Side-chain requirements of a minibinder against a Magnetococcus pyrophosphokinase

A surface that mixes exposed hydrocarbon with charged groups poses two problems for a binder, which must fit the nonpolar side chains closely while compensating any polar group that it deprives of water. The site considered here, on 2-amino-4-hydroxy-6-hydroxymethyldihydropteridine pyrophosphokinase from Magnetococcus marinus, is such a surface. Its helices present leucines and alanines alongside an arginine, a tryptophan, glutamines and several glutamates.

Target sequence: MVPCDGPVLVAFGASLNPLYHLELGLRRLHALLGIVAISDVYQSRPVNGAVGDPPFLNGAVRLEQAPEPWALRALLRQIEAEQGRERGDNPNAPRTLDLDIALMGSQIMDEPLLRIPDPHWLARPFVALPMAQLAAAWRHPEHPYSLAQLAARFDPLPVGMHKDLEATRRLRQILPPFPNTV

The starting design is a 68-residue minibinder: SLEEERERILEELLDFVEKKSKIFRKLPEEMKEKGTPNIREVRSDFEAFVFVLRRFERRLEELERLER

In silico complex, binder last:
């Protein structure tokens, strides 16, 4: 098992009872792998959503440790399943919990079921903004820019997106007042 | 408190093992319905399980050190 050479960032999202499922899912993730930081939480319109779809809560966490990418994916999918995530025929159905690997240091994975870094970094502010908060100075593995530089493309925030201060406060309560350090 | 942390770690460990056990017990039926899982998937599940158990071991070792 080889330690990752930099930040391990996991993106989260939920739209069905989102704060409830996020709190349980992130507590679970913290118990299994250790969370060292949680980004601001954003409320945003769903990608490809129709009028009337519920908005998402989005953000990211930085993990203390992680196994190799496929094993991490397996743990994230297990946590999603524990929150009742069912993969039905309707791609627009509200979701209890999405957990996706966004970054694992300098690693690049380009597999049909596992793409790292997140392939939507340049197009999605709810990917770029939280990641920049968690590892601003880190250089994106596929671009000659820091995460902060990539996120700057989304200042000001797009229409339909804003910080959710109450959700941010609630989720950060998962962590002790000072993050655990080794 | 150290006692509260010990209880929390043990509860988290037991819950993890229990949930993993339920997944394992369903595997024979799922293999009949969906075929044998990809060997990479099996190895990834096993590596994930071992990784988490090692992390619990480290957390318990640290707690033992602090209780001295």
């Amino acid at each position: 098992m080889v330690p990752c050479d930099g930040p391990v960032l996991v993106a989260f999202g939920a739209s069905l009872n989102p704060l409830y499922h996020l709190e349980l899912g992130l507590r679970r993730l913290h118990a299994l792998l250790g969370i060292v930081a949680i980004s601001d939480v954003y409320q945003s319109r769903p990608v490809n959503g129709a009028v009337g779809d519920p908005p998402f809560l989005n953000g990211a966490v930085r993990l203390e440790q992680a196994p190799e990418p496929w094993a991490l994916r397996a743990l994230l999918r297990q946590i999603e399943a524990e929150q009742g995530r069912e993969r039905g025929d309707n791609p627009n159905a509200p979701r209890t919990l999405d957990l996706d690997i966004a970054l694992m240091g300098s690693q690049i994975m380009d597999e049909p079921l596992l793409r790292i870094p997140d392939p939507h970094w340049l197009a999605r502010p709810f990917v770029a903004l939280p990641m920049a908060q968690l590892a601003a100075a880190w250089r994106h593995p596929e671009h000659p820019y820091s995460l902060a530089q990539l996120a700057a493309r989304f200042d000001p925030l797009p229409v339909g997106m804003h910080k959710d201060l109450e959700a941010t406060r609630r989720l950060r309560q998962i962590l002790p007042p000072f993050p655990n350090t080794v | 408190s150290l006692e509260e942390e010990r209880e929390r770690i043990l509860e988290e460990l037991l819950d993890f093992v229990e949930k993993k056990s339920k997944i394992f017990r369903k595997l024979p039926e799922e293999m009949k319905e969906k075929g044998t899982p990809n060997i990479r998937e099996v190895r990834s599940d096993f590596e994930a399980f071992v990784f988490v158990l090692r992390r619990f071991e480290r957390r318990l070792e640290e707690l033992e050190r602090l209780e001295r």

The binder meets the target with two helices. The first runs past target Arg28, Leu32, Gln78 and Glu82, while the second reaches from target Trp70 and Leu75 to Leu33 and Glu64. Each candidate carries substitutions made in the parent sequence, meaning the best design so far, and is compared with it. All structures here are models, and every statement about binding is a prediction drawn from them rather than a measurement.

1. D15Q+A48L alters both binder helices. Asp15 forms a salt bridge with target Arg28, and Ala48 rests against target Ala71 and Leu75. The pair is predicted to impair binding severely. The model cannot place this candidate reliably, so its contacts are unknown. Loss of the charge pair and crowding by the larger leucine are both plausible causes.

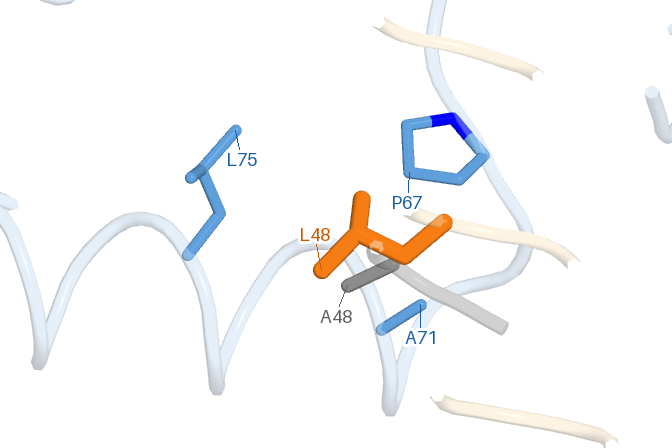
A48L beside target Pro67, Ala71 and Leu75, with the old side chain gray, the new one orange and target residues blue, as in all close-ups. In every panel, a dashed line is a polar contact in that particular model; the text counts only contacts that most of the models share.

2. In K19R+A48L, the same leucine accompanies a change at binder Lys19, which touches target Glu82 and lies near the like charge of target Arg28. This candidate scores far below the parent sequence, again without a dependable binding arrangement. Suspicion falls on the shared Leu48, although neither candidate tests it alone.

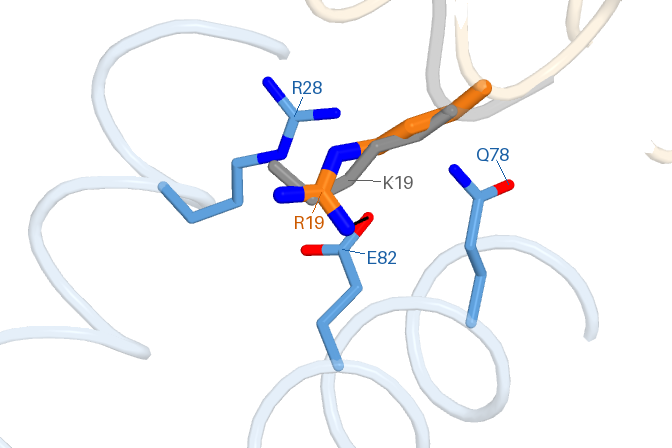
K19R with target Arg28, Gln78 and Glu82.

3. I23V+R55S shortens two binder side chains. Ile23 lies against target Gln78, while Arg55 pairs with target Glu64, touches Leu32 and Leu33, and donates hydrogen bonds to the backbone of Ala31 and Leu33. The candidate comes out far behind in the prediction. No trustworthy complex emerges, but serine has neither the reach nor the charge of arginine, making it the likelier cause.

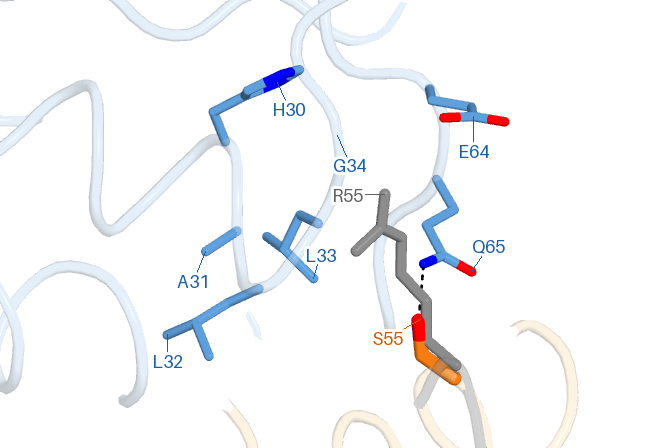
R55S near the target segment from His30 to Gly34, with Glu64 and Gln65.

4. K19S+D45H replaces the binder lysine near target Arg28 and Glu82, together with Asp45, which only grazes target Ala74. The combination is predicted to improve binding and becomes the parent sequence. Ser19 hydrogen-bonds to target Gln78 and Glu82, whereas His45 remains marginal. Elsewhere, binder Phe16 gains contact with target Leu75, and Asp15 trades its salt bridge to target Arg28 for a backbone hydrogen bond. A small, neutral hydroxyl probably suits a position between opposite charges, though a contribution from His45 cannot be excluded.

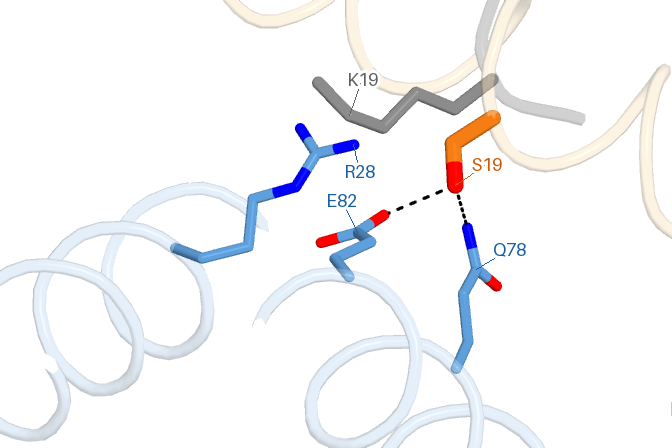
K19S among target Arg28, Gln78 and Glu82.

5. D15S+I23V changes binder Asp15, with its backbone hydrogen bond to target Arg28, and Ile23, which contacts target Gln78. Predicted binding is essentially unchanged, and the parent sequence stays. Ser15 adds a hydrogen bond to Arg28, and Val23 still reaches Gln78. Both appear tolerated, which points further toward R55S as the problem in candidate 3.

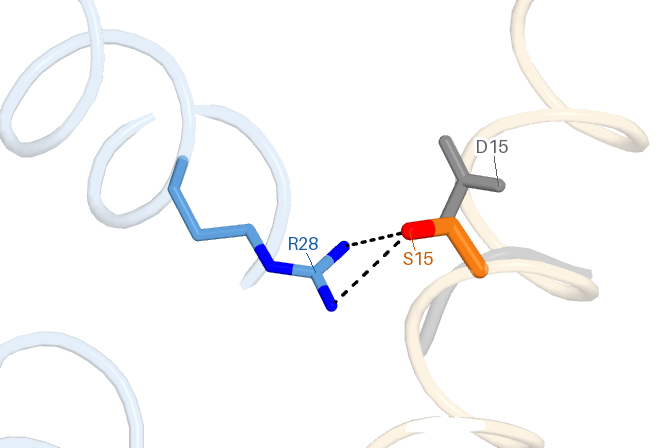
D15S next to target Arg28.

6. E12R+S19V acts on the binder's first helix, where Glu12 touches target Ala31 and Ser19 hydrogen-bonds to target Gln78 and Glu82. The prediction puts it far behind the parent sequence. Val19 touches Gln78 but lacks a hydroxyl for those bonds, and Arg12 bonds to the backbone of the target's terminal Val182. Binder Phe56 and Arg59 also meet Val182, giving up target Leu32 and Ala31 respectively, and Asp15 loses its bond to target Arg28. Either the missing hydroxyl or the charge reversal could underlie this rearrangement.

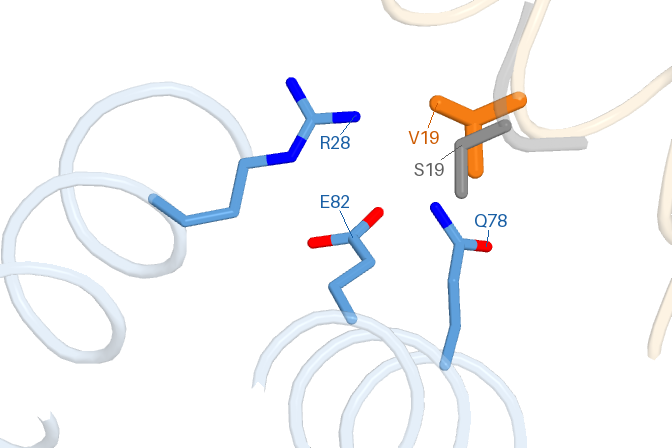
S19V with target Arg28, Gln78 and Glu82.

7. F51L+F56V exchanges two binder rings for aliphatic groups. Phe51 lies among target Met1, Leu33, Gln65, Ala66 and Pro67, and Phe56 covers target Leu32. The substitutions are predicted to weaken binding greatly, and the binder's placement becomes uncertain. The smaller side chains presumably bury too little surface, even though both remain hydrophobic.

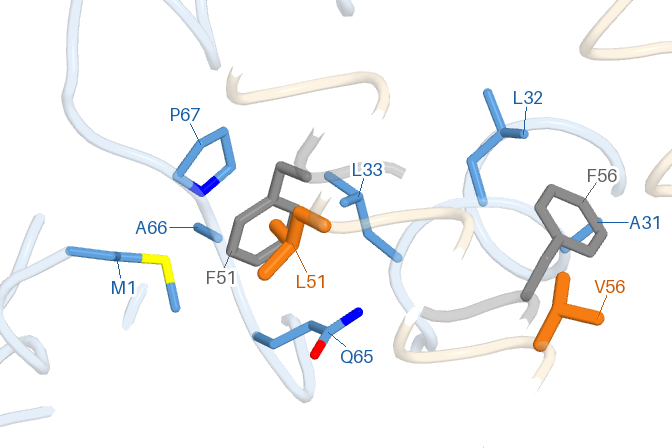
F51L+F56V with target Met1, Ala31 to Leu33, and Gln65 to Pro67.

8. R40G+R55Y removes two binder arginines. In the current parent sequence, Arg40 lies against target Trp70, and Arg55 touches target Leu33 while pairing with Glu64. The candidate scores far below that sequence and yields no reliable set of contacts. Tyrosine cannot form the salt bridge, and glycine may loosen the helix as well as uncover Trp70, so either could be responsible.

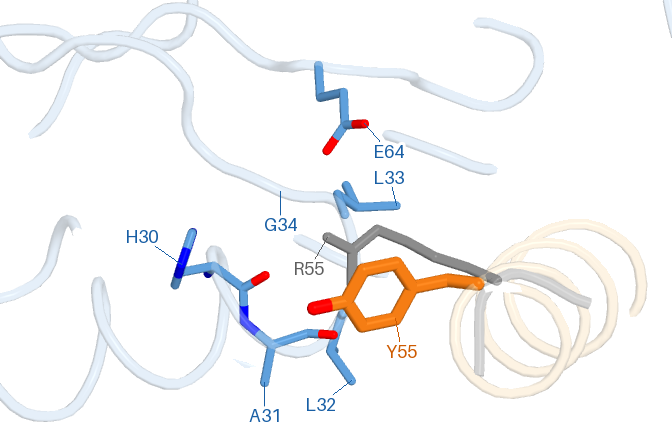
R55Y laid onto the pose of the parent sequence, near target His30 to Gly34 and Glu64.

9. K20H+R40W introduces rings at binder Lys20, a hydrogen-bond partner of target Gln78, and Arg40, the neighbor of target Trp70. Together they are predicted to impair binding. His20 keeps the hydrogen bond and also leans against Gln78, but Trp40 finds no lasting contact. The loss at Trp70 is the more evident explanation, perhaps because a rigid indole cannot settle where a flexible arginine does.

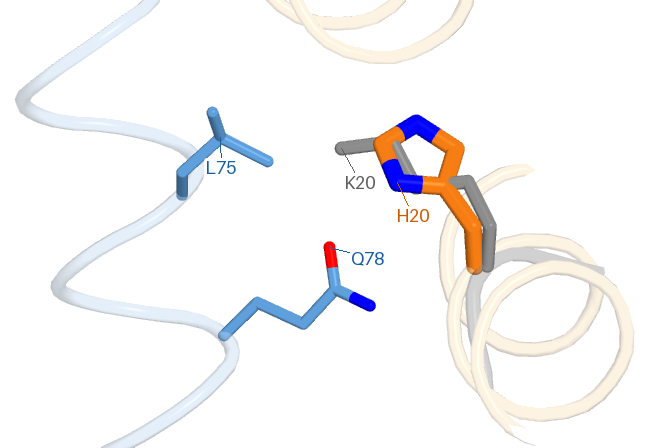
K20H beside target Leu75 and Gln78.

10. E12Y+R55S replaces binder Glu12, next to target Ala31, and Arg55, which engages target Leu33 and Glu64. A large loss of binding is predicted. Tyr12 preserves the Ala31 contact and binder His45 settles against target Ala74, while Ser55 makes only a hydrogen bond to target Gln65. That bond seems a poor exchange for the arginine's salt bridge and nonpolar contact.

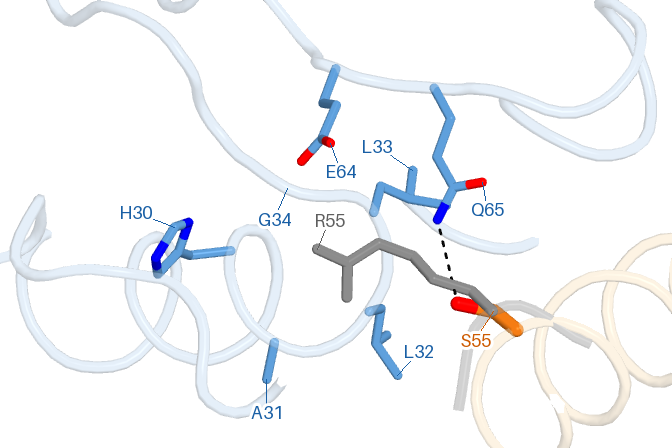
R55S with target His30 to Gly34, Glu64 and Gln65.

11. S44G+R59V changes the binder's second helix, where Ser44 touches target Trp70 and Arg59 hydrogen-bonds to the backbone of target Ala31. This pair comes out far behind in the prediction. Gly44 merely brushes the Trp70 region, and Val59 scarcely reaches target Thr181. New salt bridges join binder Glu12 to target Arg28 and binder Arg40 to target Glu111, but binder Asp15, Ser19 and Arg55 each lose an interaction. Glycine and valine both favor helices less than the residues they replace, which may compound the direct losses.

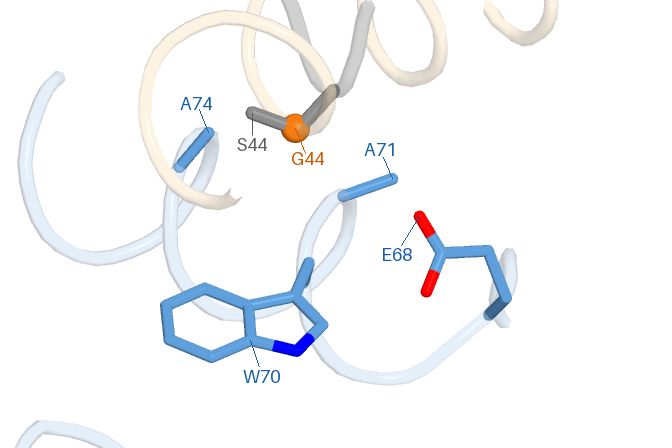
S44G near target Glu68, Trp70, Ala71 and Ala74.

12. I23V+R55Q trims the binder isoleucine beside target Gln78 and puts an amide in place of the arginine that meets target Leu33 and Glu64. It is predicted to weaken binding sharply. Val23 retains its contact and binder His45 closes on target Ala74, but Gln55 only skims target Leu32 and Gln65. Since Val23 is tolerated in candidate 5, the likely lesson is that a neutral polar group cannot stand in for Arg55.

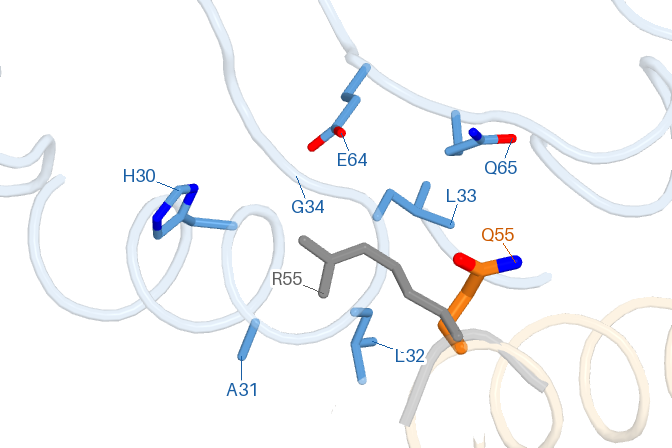
R55Q alongside target His30 to Gly34, Glu64 and Gln65.

13. D15S+K20S places serines at binder Asp15, which has a backbone hydrogen bond to target Arg28, and Lys20, which bonds to target Gln78. The candidate scores above the parent sequence and replaces it. Ser15 keeps the backbone bond and adds another hydrogen bond to Arg28, while Ser20 maintains the link to Gln78. Because D15S brings no net gain in candidate 5, K20S or the combination may be what matters. Serine could make the bond at less cost in conformational freedom than lysine.

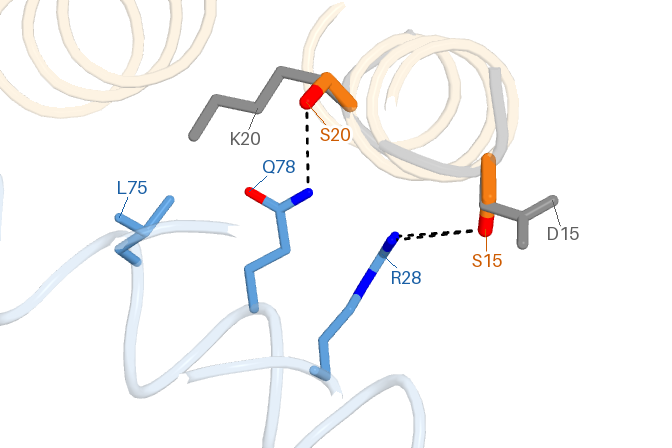
D15S+K20S with target Arg28, Leu75 and Gln78.

14. S19E+A48L enlarges binder Ser19, the partner of target Gln78 and Glu82, and Ala48, which sits against target Ala71 and Leu75. Predicted binding falls steeply. Glu19 brings a negative charge close to Glu82, and Leu48 retains only Leu75. Binder Phe16 and Val52 both lose contact with Leu75, and Ser20 loses its bond to Gln78. The pattern suggests that leucine props the surfaces apart, with charge repulsion adding to the penalty.

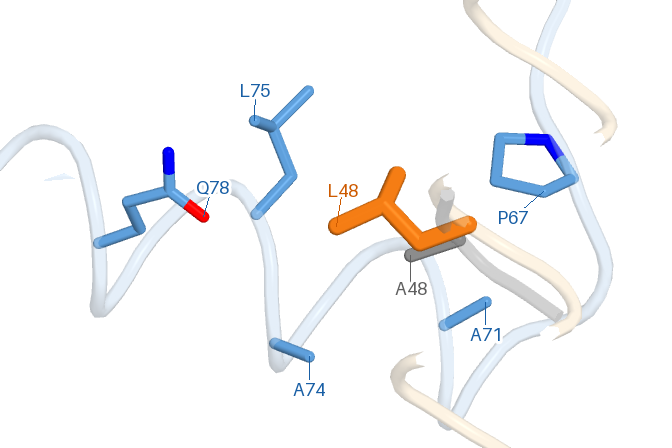
A48L among target Pro67, Ala71, Ala74, Leu75 and Gln78.

15. E18R+R68Q reverses the charge of binder Glu18 in the first helix and neutralizes the side chain of its terminal Arg68. Neither has a persistent target contact. The candidate is about level with the parent sequence in the prediction and is not carried forward. The new side chains also stay clear of the target, which probably explains the lack of effect.

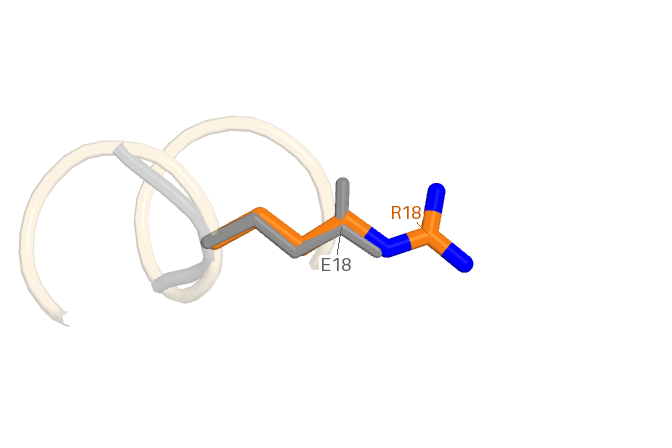
E18R on the binder, with no target residue close enough to be drawn.

16. L14R+E18R puts arginines at binder Leu14 and Glu18, both outside the contact surface. The prediction shows no appreciable change, so the parent sequence is retained. Neither arginine engages the target, suggesting that added positive charge matters little on this part of the helix.

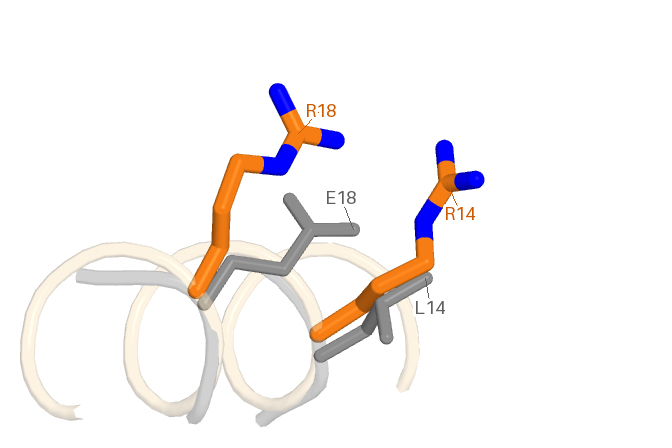
L14R+E18R on the binder, with no target residue near enough to show.

17. E47G+F51L replaces binder Glu47, close to the like charge of target Glu68, and Phe51, which contacts target Met1, Leu33 and Gln65 to Pro67. The result scores far below the parent sequence. Gly47 makes no stable contact, and Leu51 keeps Met1, Ala66 and Pro67 but loses Leu33 and Gln65. Binder Arg55 also gives up its contact with target Leu32 and its bond to the Leu33 backbone. Any relief of repulsion is apparently outweighed by poorer filling at position 51, a more flexible helix, or both.

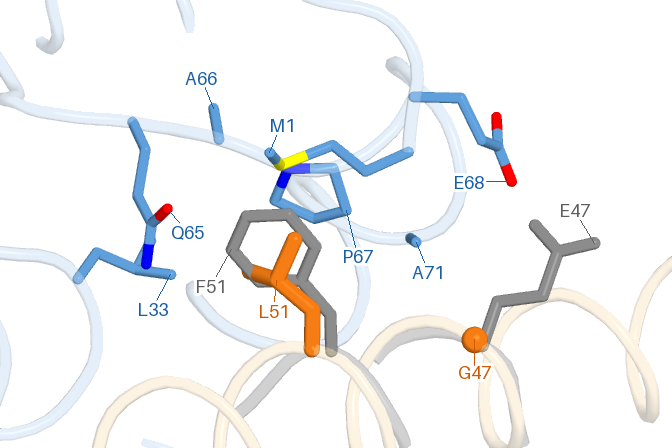
E47G+F51L with target Met1, Leu33, Gln65 to Glu68, and Ala71.

18. S15E+R55M changes binder Ser15, hydrogen-bonded to target Arg28, and Arg55, which here pairs with target Glu64, bonds to the Ala31 and Leu33 backbone, and touches Leu32, Leu33 and Gln65. The candidate comes out behind in the prediction. Glu15 hardly reaches Arg28 despite its complementary charge, and Met55 keeps contact with Leu33 and Gln65 but makes none of the polar bonds. Methionine may mimic the arginine's nonpolar stem, which would fit a smaller loss than in the candidates with serine, glutamine or tyrosine here, although their accompanying substitutions differ.

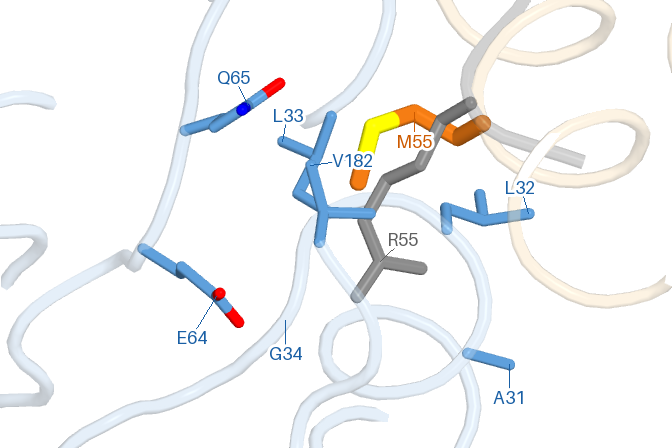
R55M near target Ala31 to Gly34, Glu64, Gln65 and Val182.

The best design overall is candidate 13, which carries D15S+K19S+K20S+D45H relative to the start. It is predicted to bind far better than the starting design, and its interface is modeled with confidence.

Final sequence: SLEEERERILEELLSFVESSSKIFRKLPEEMKEKGTPNIREVRSHFEAFVFVLRRFERRLEELERLER

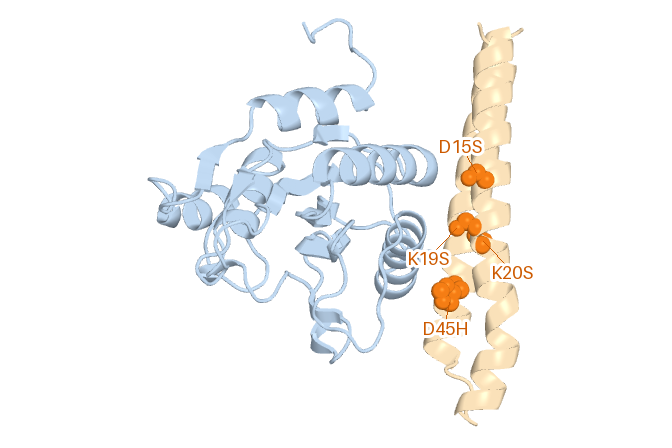
The whole final complex, with the target pale blue, the binder pale orange and the side chains that differ from the start as orange spheres.

The predictions favor a binder with a closely fitted nonpolar center. Binder Phe16, Val52 and Phe56 cover target Leu32, with the first two also reaching Leu75. Position 48 appears to need a side chain as small as alanine against target Ala71 and Leu75, and position 51 a ring broad enough to span target Leu33 and the loop from Gln65 to Pro67. Arginine is preferred at position 55, where it combines nonpolar contact, hydrogen bonds to the target backbone and a salt bridge to target Glu64. On either side, binder Arg40 and Ser44 meet target Trp70, while Arg58 and Arg59 bond to target Gln65 and the Ala31 backbone respectively.

Along target Arg28, Gln78 and Glu82, the predictions favor small, neutral hydrogen-bonding side chains, represented by serine at binder positions 15, 19 and 20. Position 23 accepts valine, and positions 14, 18 and 68 tolerate the changes tried. The features to avoid are bulk at 48, a charged or nonpolar residue at 19, smaller replacements for Phe51 and Phe56, glycine in the second helix, and loss of the arginines at 40, 55 and 59. Because every candidate changes two residues, these preferences remain inferences, best supported at positions 48 and 55, where the penalty recurs with different partner substitutions.